The target is an unannotated bacterial protein.

Target sequence: MSELDITVKDVSGAQRQEVTVPGNAAALKIIAALVNQMNLPVNSPDNTPMSYKFHHEETGRQIKDEMTLLEAGVSNGDSLRLVPEIVAG

Starting nanobody (VHH), numbered sequentially along its chain: QVQLVESGGGSVQAGGSLRLSCAASGTSSLIFSYGWFRQAPGKEREGVAALVIYDGRTYYADSVKGRFTVSLDNAKNTVYLQMNSLKPEDTALYYCAAITGDTDGPLDRNSVDYWGQGTQVTVSA

Structure prediction before any mutation:
């Protein structure tokens, strides 16, 4: 099992968490666990559903939900930002 | 590292109810699933109930289906086990469990990465 030590930030930078994650789990599962653990909102203020995406700060790229962090080139010590997106339905 | 602290155990007559709580702290490892396991004297520790965080799916041992409910309060980082219609055979030491890997078998004790110290449940006839 390839573990990664990463820093996770919300979009504002107000919440930061250093966490060890399995590098071979799909990003969507890691995101869901982080949203839960960091108690991040899942609805916008007007009650529109949101989902979160990882933005990899070191590369400036968004990680696709189905990719693992290792596949996306994430290394120990890297920073991932959880960026909310409004869900159209 | 994750620390798990159980509470809510005690003695109850058959047919009664108890709710166990497990507070999780020290979350440097990301938790994918929580579980409740139990061990009666002279028996192996067995999975009772589990909850997978990413999709909310729950798993139950056949012996407790319809009587026990696992739930998560993410605001308090606390997992609960509601135990209804308790039977003397439910008497055991109950353990909270945290799983930091992606697994399809969260009731398998070999999937568990962190254990609590356990809380005793005793059900009298």
């Amino acid at each position: 099992m390839s573990e990664l030590d990463i820093t996770v930030k919300d979009v504002s930078g107000a919440q930061r968490q250093e966490v060890t994650v399995p590098g071979n789990a799909a990003a969507l599962k890691i995101i869901a666990a982080l949203v839960n653990q960091m108690n991040l909102p899942v609805n916008s203020p007007d009650n529109t559903p949101m989902s979160y995406k990882f933005h990899h700060e070191e590369t400036g790229r968004q990680i696709k939900d189905e990719m693992t962090l290792l596949e996306a080139g994430v290394s120990n010590g890297d920073s991932l930002r959880l960026v909310p997106e409004i869900v159209a339905g | 590292q994750v620390q798990l602290v159980e509470s809510g155990g005690g003695s109850v007559q058959a047919g009664g109810s108890l709710r166990l709580s497990c507070a999780a702290s020290g979350t440097s490892s990301l938790i994918f699933s929580y579980g409740w396991f139990r061990q009666a004297p002279g028996k192996e520790r067995e999975g009772v109930a589990a909850l997978v965080i990413y999709d909310g799916r729950t798993y139950y041992a056949d012996s407790v289906k319809g009587r026990f409910t696992v739930s998560l309060d993410n605001a308090k980082n606390t997992v609960y086990l509601q135990m209804n219609s308790l039977k003397p055979e439910d008497t055991a030491l109950y353990y909270c469990a945290a799983i930091t890997g992606d697994t399809d078998g969260p009731l398998d004790r070999n999937s568990v990465d962190y254990w609590g110290q356990g809380t005793q449940v005793t059900v009298s006839a």

All structures and all effects of substitutions are computed predictions, not measurements.

## Round 1

For the S29->T + I31->Y + Y54->E + D102->V variant, predicted affinity falls sharply relative to the starting design, which is the first reference. In that design, binder Y54 rests against target L28 and K29, and binder D102 forms a salt bridge with the same lysine. Valine cannot pair with a charge, and glutamate lacks the ring's broad surface. Either loss may matter, but the variant has no reliable pose and is discarded.

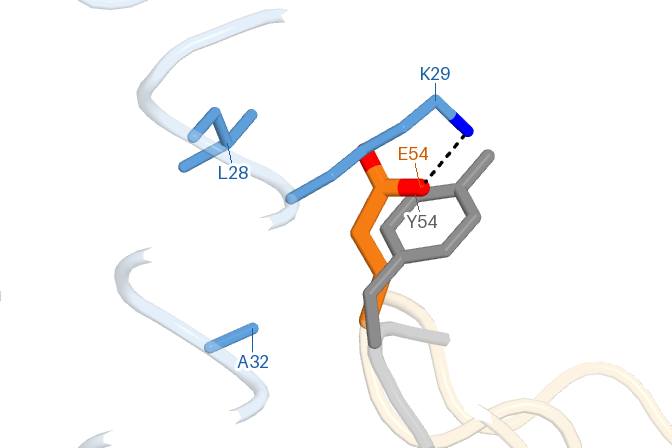
Y54->E beside target L28, K29 and A32, with the old side chain gray, the new one orange and target residues blue. These views use one predicted model apiece and draw its polar contacts as dashes; the discussion ignores those that don't recur across predictions.

## Round 2

The T27->V + S29->Y + I31->E + I53->R variant, set against the reference, is predicted to be a much weaker binder. Binder I53 in CDR2 lies against target N36, while the three CDR1 residues only graze the target. Replacing two isoleucines with charged residues may be costly beside the target's helix, although the variant's placement is too uncertain to show this.

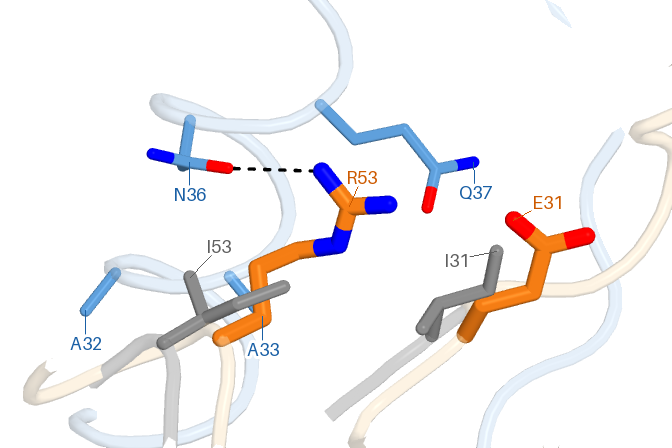
I53->R and I31->E near target A32, A33, N36 and Q37.

## Round 3

With I31->P + Y54->S, modelled binding worsens greatly, and no dependable complex emerges. Serine is too short to cover target L28 and K29 as the tyrosine does. Proline replaces a residue that only brushes target A33 and Q37, but it also restricts the CDR1 backbone. This round alone cannot separate the two effects.

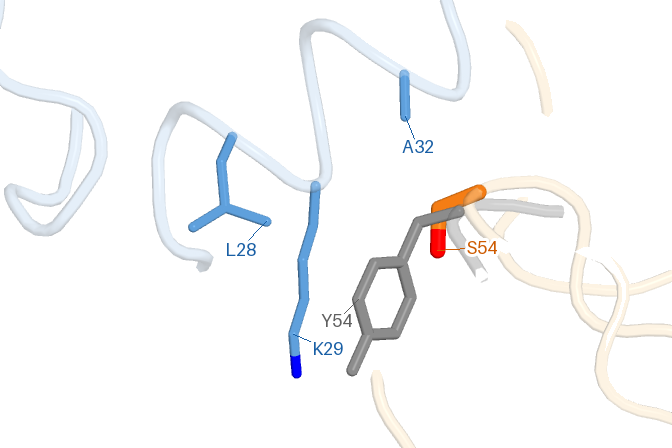
Y54->S, laid onto the reference pose, beside target L28, K29 and A32.

## Round 4

Checked in silico, F32->E looks like a severe downgrade. Binder F32 sits among target P22, A25, K29 and I30, a largely nonpolar patch if the lysine's hydrocarbon stem is included. Glutamate brings a charge that is costly to remove from water, and the nearby lysine apparently does not compensate. This substitution alone leaves the binder without a credible pose.

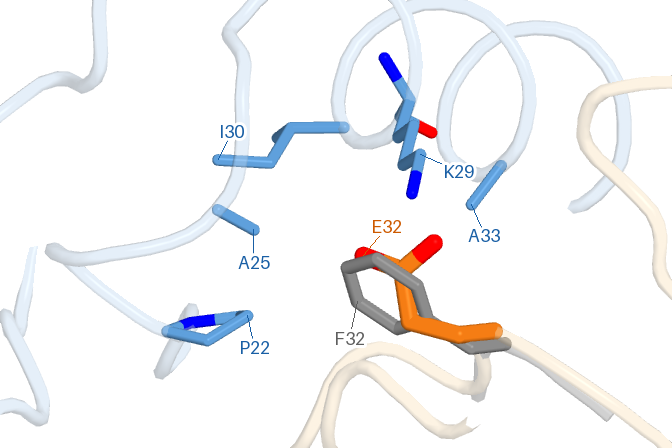
F32->E among target P22, A25, K29, I30 and A33.

## Round 5

S28->G + I31->A is likely an improvement in predicted binding. Binder G28 keeps the backbone hydrogen bond to target T20, which needs no side chain, and A31 remains in light contact with target A33 and Q37. Their neighbours shift: binder S29 gains a backbone hydrogen bond to target Q37, while binder L30 loses its bond to target T20 and its packing against V21 and I30.

The smaller residues may let CDR1 settle more comfortably, though neither can be credited alone. This variant becomes the reference.

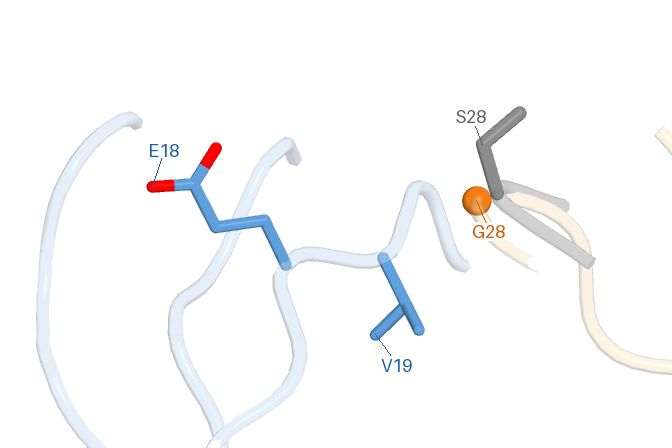
S28->G beside target E18 and V19.

## Round 6

For the Y34->D variant, computed affinity falls relative to the new reference. Binder Y34 only skims target N36, and aspartate makes no lasting contact. Elsewhere, binder L30 gains packing against target I30, binder L72 meets target N36, and binder N77 forms a backbone hydrogen bond to target N39. These gains do not explain the decline; perhaps the tyrosine supports the binder's own loops. Y34 stays.

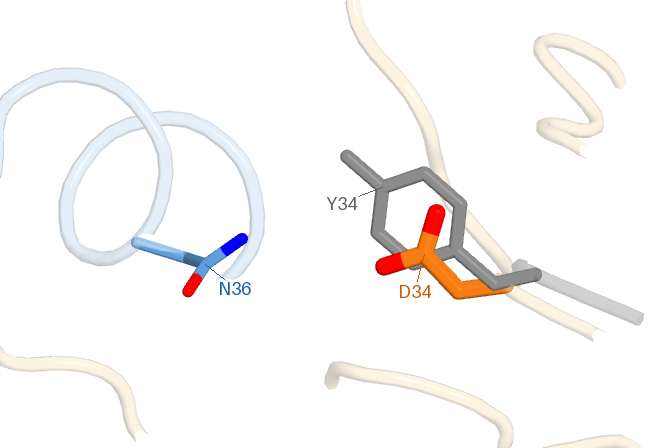
Y34->D beside target N36.

## Round 7

The G28->D + L30->K + Y34->N + I53->T variant is expected to bind far more weakly than the reference. Binder L30 nestles against target A33, L34 and Q37, so lysine would put a charge on a mostly nonpolar helix face. Aspartate at binder position 28 also removes glycine's flexibility beside the target strand. Both are plausible causes, but there is no trustworthy pose to examine.

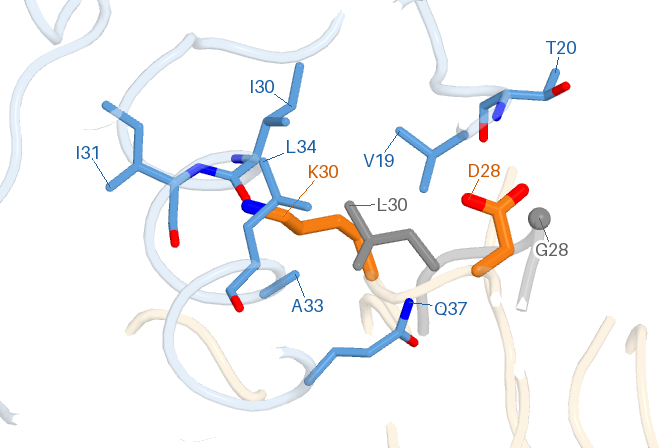
L30->K and G28->D, laid onto the reference pose, near target T20, I30, A33, L34 and Q37.

## Round 8

With G26->F + F32->A, predicted binding deteriorates badly, and the binder finds no convincing position. Alanine would leave empty most of the space that F32 fills against target P22, A25, K29 and I30. Meanwhile, a bulky ring replaces a glycine that scarcely reaches target Q37. Lost packing, a distorted loop or both could be responsible.

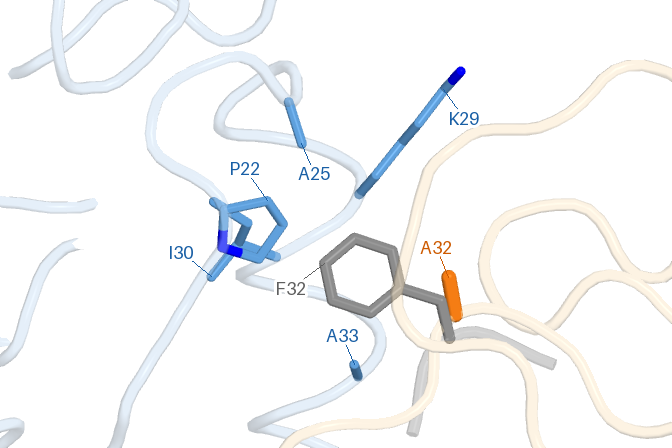
F32->A among target P22, A25, K29 and I30.

## Round 9

Assessed by computation, G28->D + Y34->V + I53->V + D102->N looks like a major downgrade. Asparagine resembles aspartate in shape but is neutral, so binder position 102 can no longer form a salt bridge with target K29. The valines replace residues with only marginal contacts in the reference, and D28 may strain the backbone pairing with target T20. With no reliable pose, the cause remains unresolved.

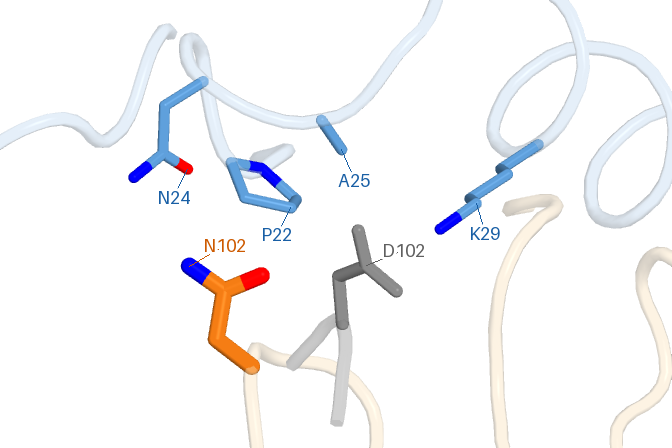
D102->N, laid onto the reference pose, near target P22, N24, A25 and K29.

## Round 10

F32->D + Y34->Q + Y54->D + T100->V is likely a large setback for modelled binding. Binder F32 and Y54 both press against target K29 and its nonpolar neighbours, whereas Y34 and T100 hardly reach the target. Two aspartates might seem good partners for a lysine, but they offer little surface for packing. That loss may explain why no well-defined complex is predicted.

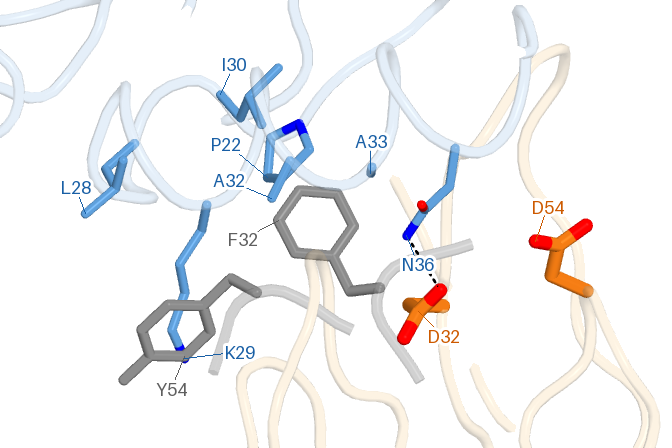
F32->D and Y54->D near target P22, L28, K29 and I30.

## Round 11

For the L30->Y + Y34->N variant, predicted affinity drops steeply, and the pose becomes uncertain. Tyrosine is longer, flatter and more polar than leucine and may not fit its place against target A33, L34 and Q37. However, round 6 shows that replacing binder Y34 can carry its own cost, so position 30 cannot take all the blame.

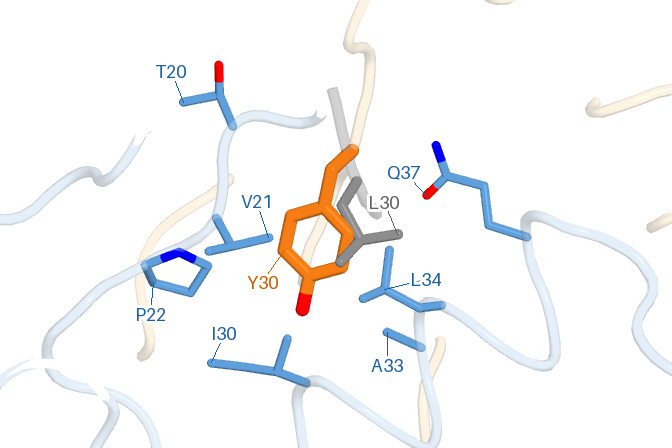
L30->Y among target V21, I30, A33, L34 and Q37.

## Round 12

The G26->S + F32->Y + I53->V + D102->E variant, compared with the reference, is a much weaker binder in the prediction. Each substitution is chemically modest, yet together they leave no dependable pose. Tyrosine adds a hydroxyl at the patch around target P22 and I30, while glutamate keeps the charge facing target K29 but lengthens its reach. One or both sites may demand precise geometry.

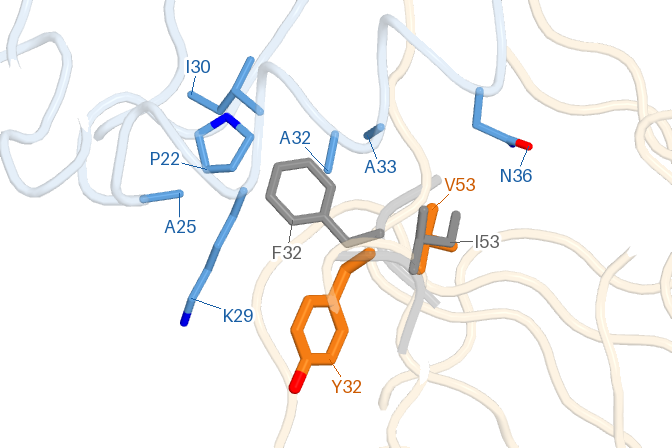
F32->Y and I53->V, laid onto the reference pose, near target P22, K29, I30 and N36.

## Round 13

With S29->L + L30->R + A31->T + F32->L, computed binding worsens greatly. This stretch of CDR1 supplies the backbone hydrogen bond to target Q37 and much of the nonpolar packing. Arginine is the most drastic change, bringing a long, charged side chain to target A33 and L34. The variant cannot be placed reliably, so nothing is established about its individual substitutions.

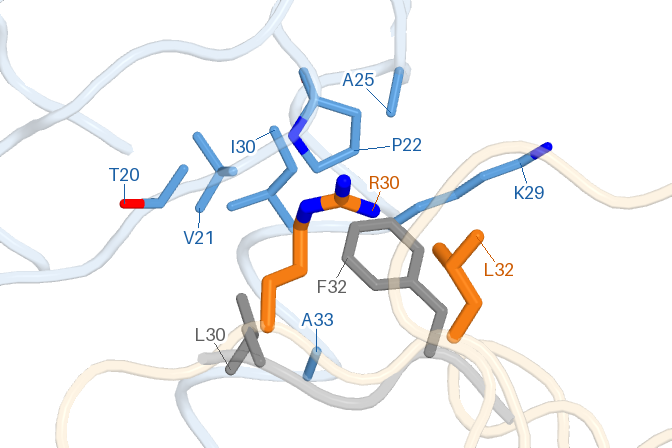
L30->R and F32->L, laid onto the reference pose, near target V21, P22, I30 and A33.

## Round 14

Evaluated in silico, G26->S + G28->S + L30->Q + F32->W looks like a steep downgrade, with no settled pose. Glutamine puts a polar amide where binder L30 meets the target helix, and tryptophan may be too large for the space between target P22 and I30. Losing two glycines could also make it harder for CDR1 to adjust.

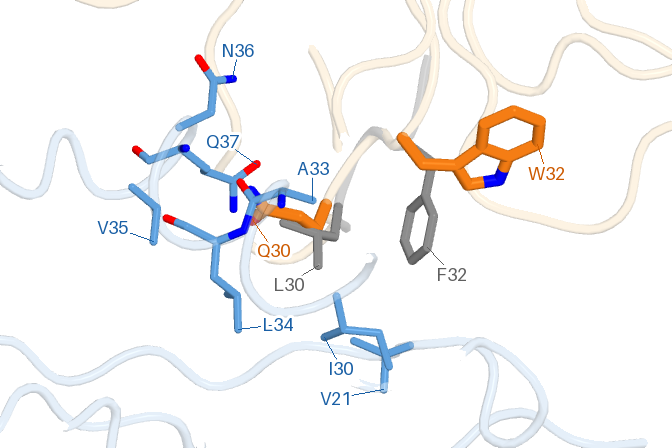
F32->W and L30->Q, laid onto the reference pose, near target V21, I30, A33, L34 and Q37.

## Round 15

F32->L is likely an improvement in predicted affinity. Leucine packs only against target P22, whereas phenylalanine also reaches A25, K29 and I30. In exchange, binder L30 regains target V21 and I30, and binder D102 now rests against target A25. A smaller side chain that is still nonpolar appears to let its neighbours fit more closely.

This variant becomes the reference. The result also suggests that the loss in round 13 stems from the substitutions accompanying F32->L.

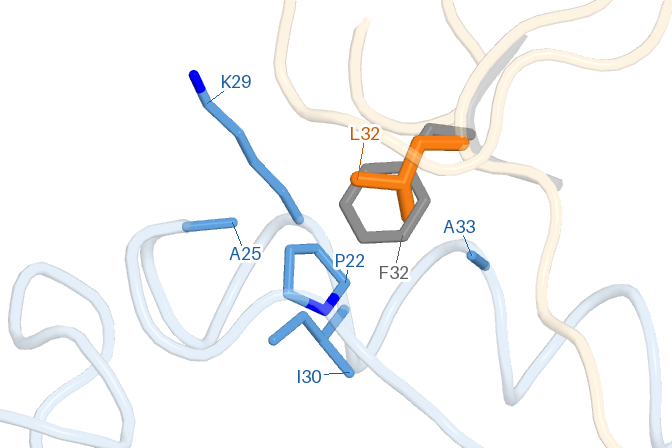
F32->L among target P22, A25, K29, I30 and A33.

## Round 16

For the G28->Y + L30->N + Y54->I + D102->N variant, expected affinity falls far below that of the reference. Binder L30 now touches target V21, I30, A33, L34 and Q37, a surface poorly suited to polar asparagine. The variant also gives up both the ring and the negative charge beside target K29. With several anchors altered and no credible pose, no single cause stands out.

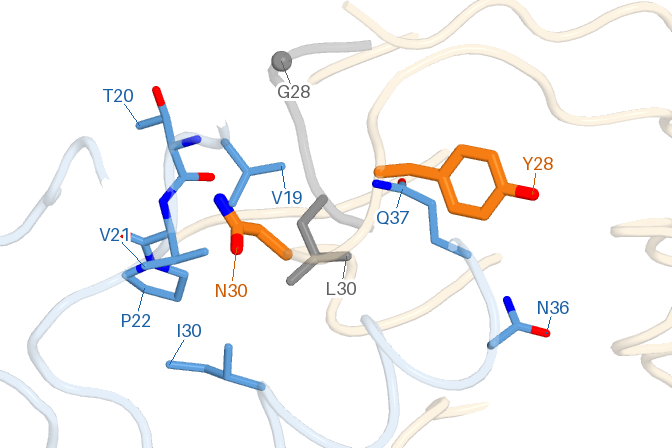
L30->N and G28->Y, laid onto the reference pose, near target T20, V21, I30 and Q37.

## Round 17

The G28->F + S29->H + L32->F + Y54->F variant, set against the reference, is modelled as a far weaker binder with no reliable placement. Restoring F32 reverses the favorable change of round 15, but earlier designs dock with that residue, so the others probably contribute. Rings at binder positions 28 and 29 may crowd the approach to target T20, while F54 lacks the tyrosine's hydroxyl.

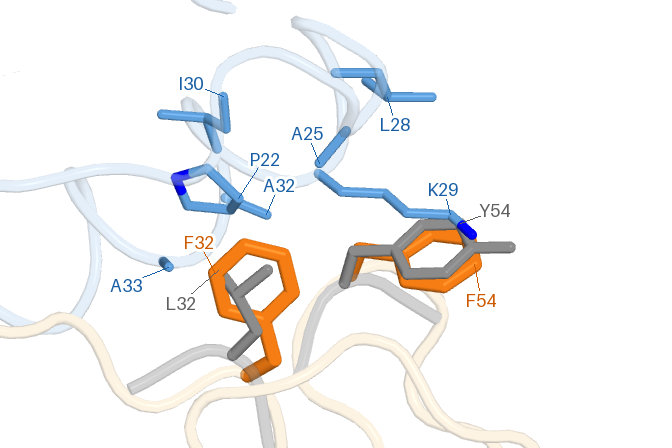
L32->F and Y54->F near target P22, A25, L28, K29 and I30.

## Round 18

With A31->P + R57->K + R109->K + D113->S, predicted binding improves. Binder P31 lightly touches target A33 and Q37, much as alanine brushes A33, and the other three positions make no persistent target contact before or after. The contacts therefore do not explain the gain. Proline may steady CDR1, or the other substitutions may act indirectly.

All four carry forward into the reference. Since proline is tolerated here, Y54->S becomes the likelier cause of the loss in round 3.

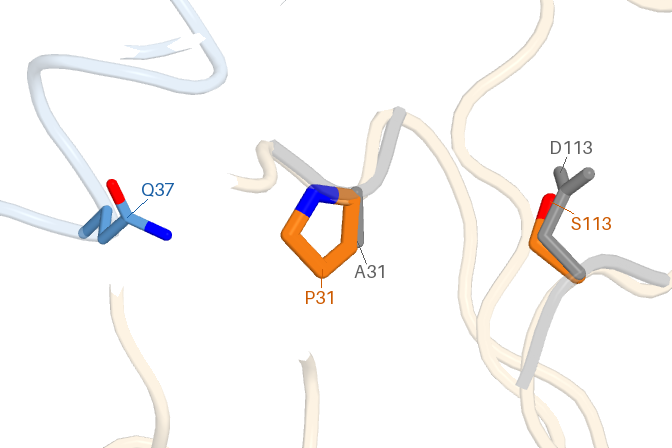
A31->P and D113->S, shown with target Q37.

## Round 19

Checked computationally, G28->S + Y54->S looks like a large downgrade. Binder S28 retains the backbone hydrogen bond to target T20, but its neighbour S29 loses the bond to target Q37. Binder S54 still meets target K29 but no longer reaches L28. Reduced nonpolar packing and a less accommodating CDR1 backbone may both contribute, and the reference is kept.

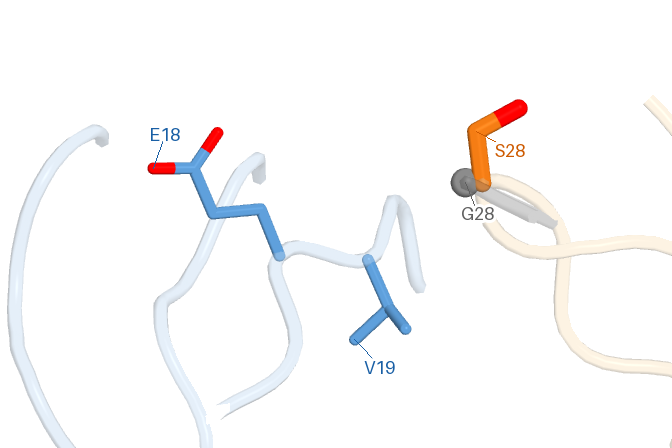
G28->S beside target E18 and V19.

## What the target wants from a binder

The best design is the reference from round 18, which is predicted to bind far better than the start. It carries S28->G + I31->P + F32->L + R57->K + R109->K + D113->S.

Final sequence: QVQLVESGGGSVQAGGSLRLSCAASGTGSLPLSYGWFRQAPGKEREGVAALVIYDGKTYYADSVKGRFTVSLDNAKNTVYLQMNSLKPEDTALYYCAAITGDTDGPLDKNSVSYWGQGTQVTVSA

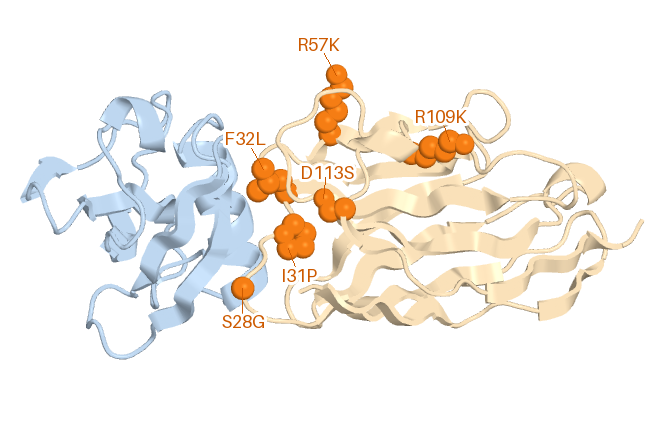
The final complex, with the target pale blue, the binder pale orange and side chains that differ from the start shown as orange spheres.

The predictions favor a CDR1 that combines backbone hydrogen bonds with medium-sized nonpolar side chains. Binder G28 pairs with the backbone of target T20, and binder S29 bonds to target Q37, so small residues appear to suit both positions. Binder L30 is the central nonpolar contact, covering target V21, I30, A33, L34 and Q37. At binder position 32, beside target P22, single substitutions give the clearest preference: leucine over phenylalanine, and phenylalanine far over glutamate.

The other two loops converge on target K29. Here the predictions favor tyrosine at binder position 54, which also covers target L28, and aspartate at 102, which supplies the salt bridge and packs against target A25. Binder Y34 is also worth keeping despite its slight contact.

The changes to avoid are charged or polar residues at binder positions 30 and 32, bulky residues at 28 and 29, and loss of the tyrosine or aspartate beside target K29. Every variant that replaces binder L30, Y54 or D102 is predicted to fare far worse, but each also carries other substitutions, so the individual importance of these three residues remains an inference.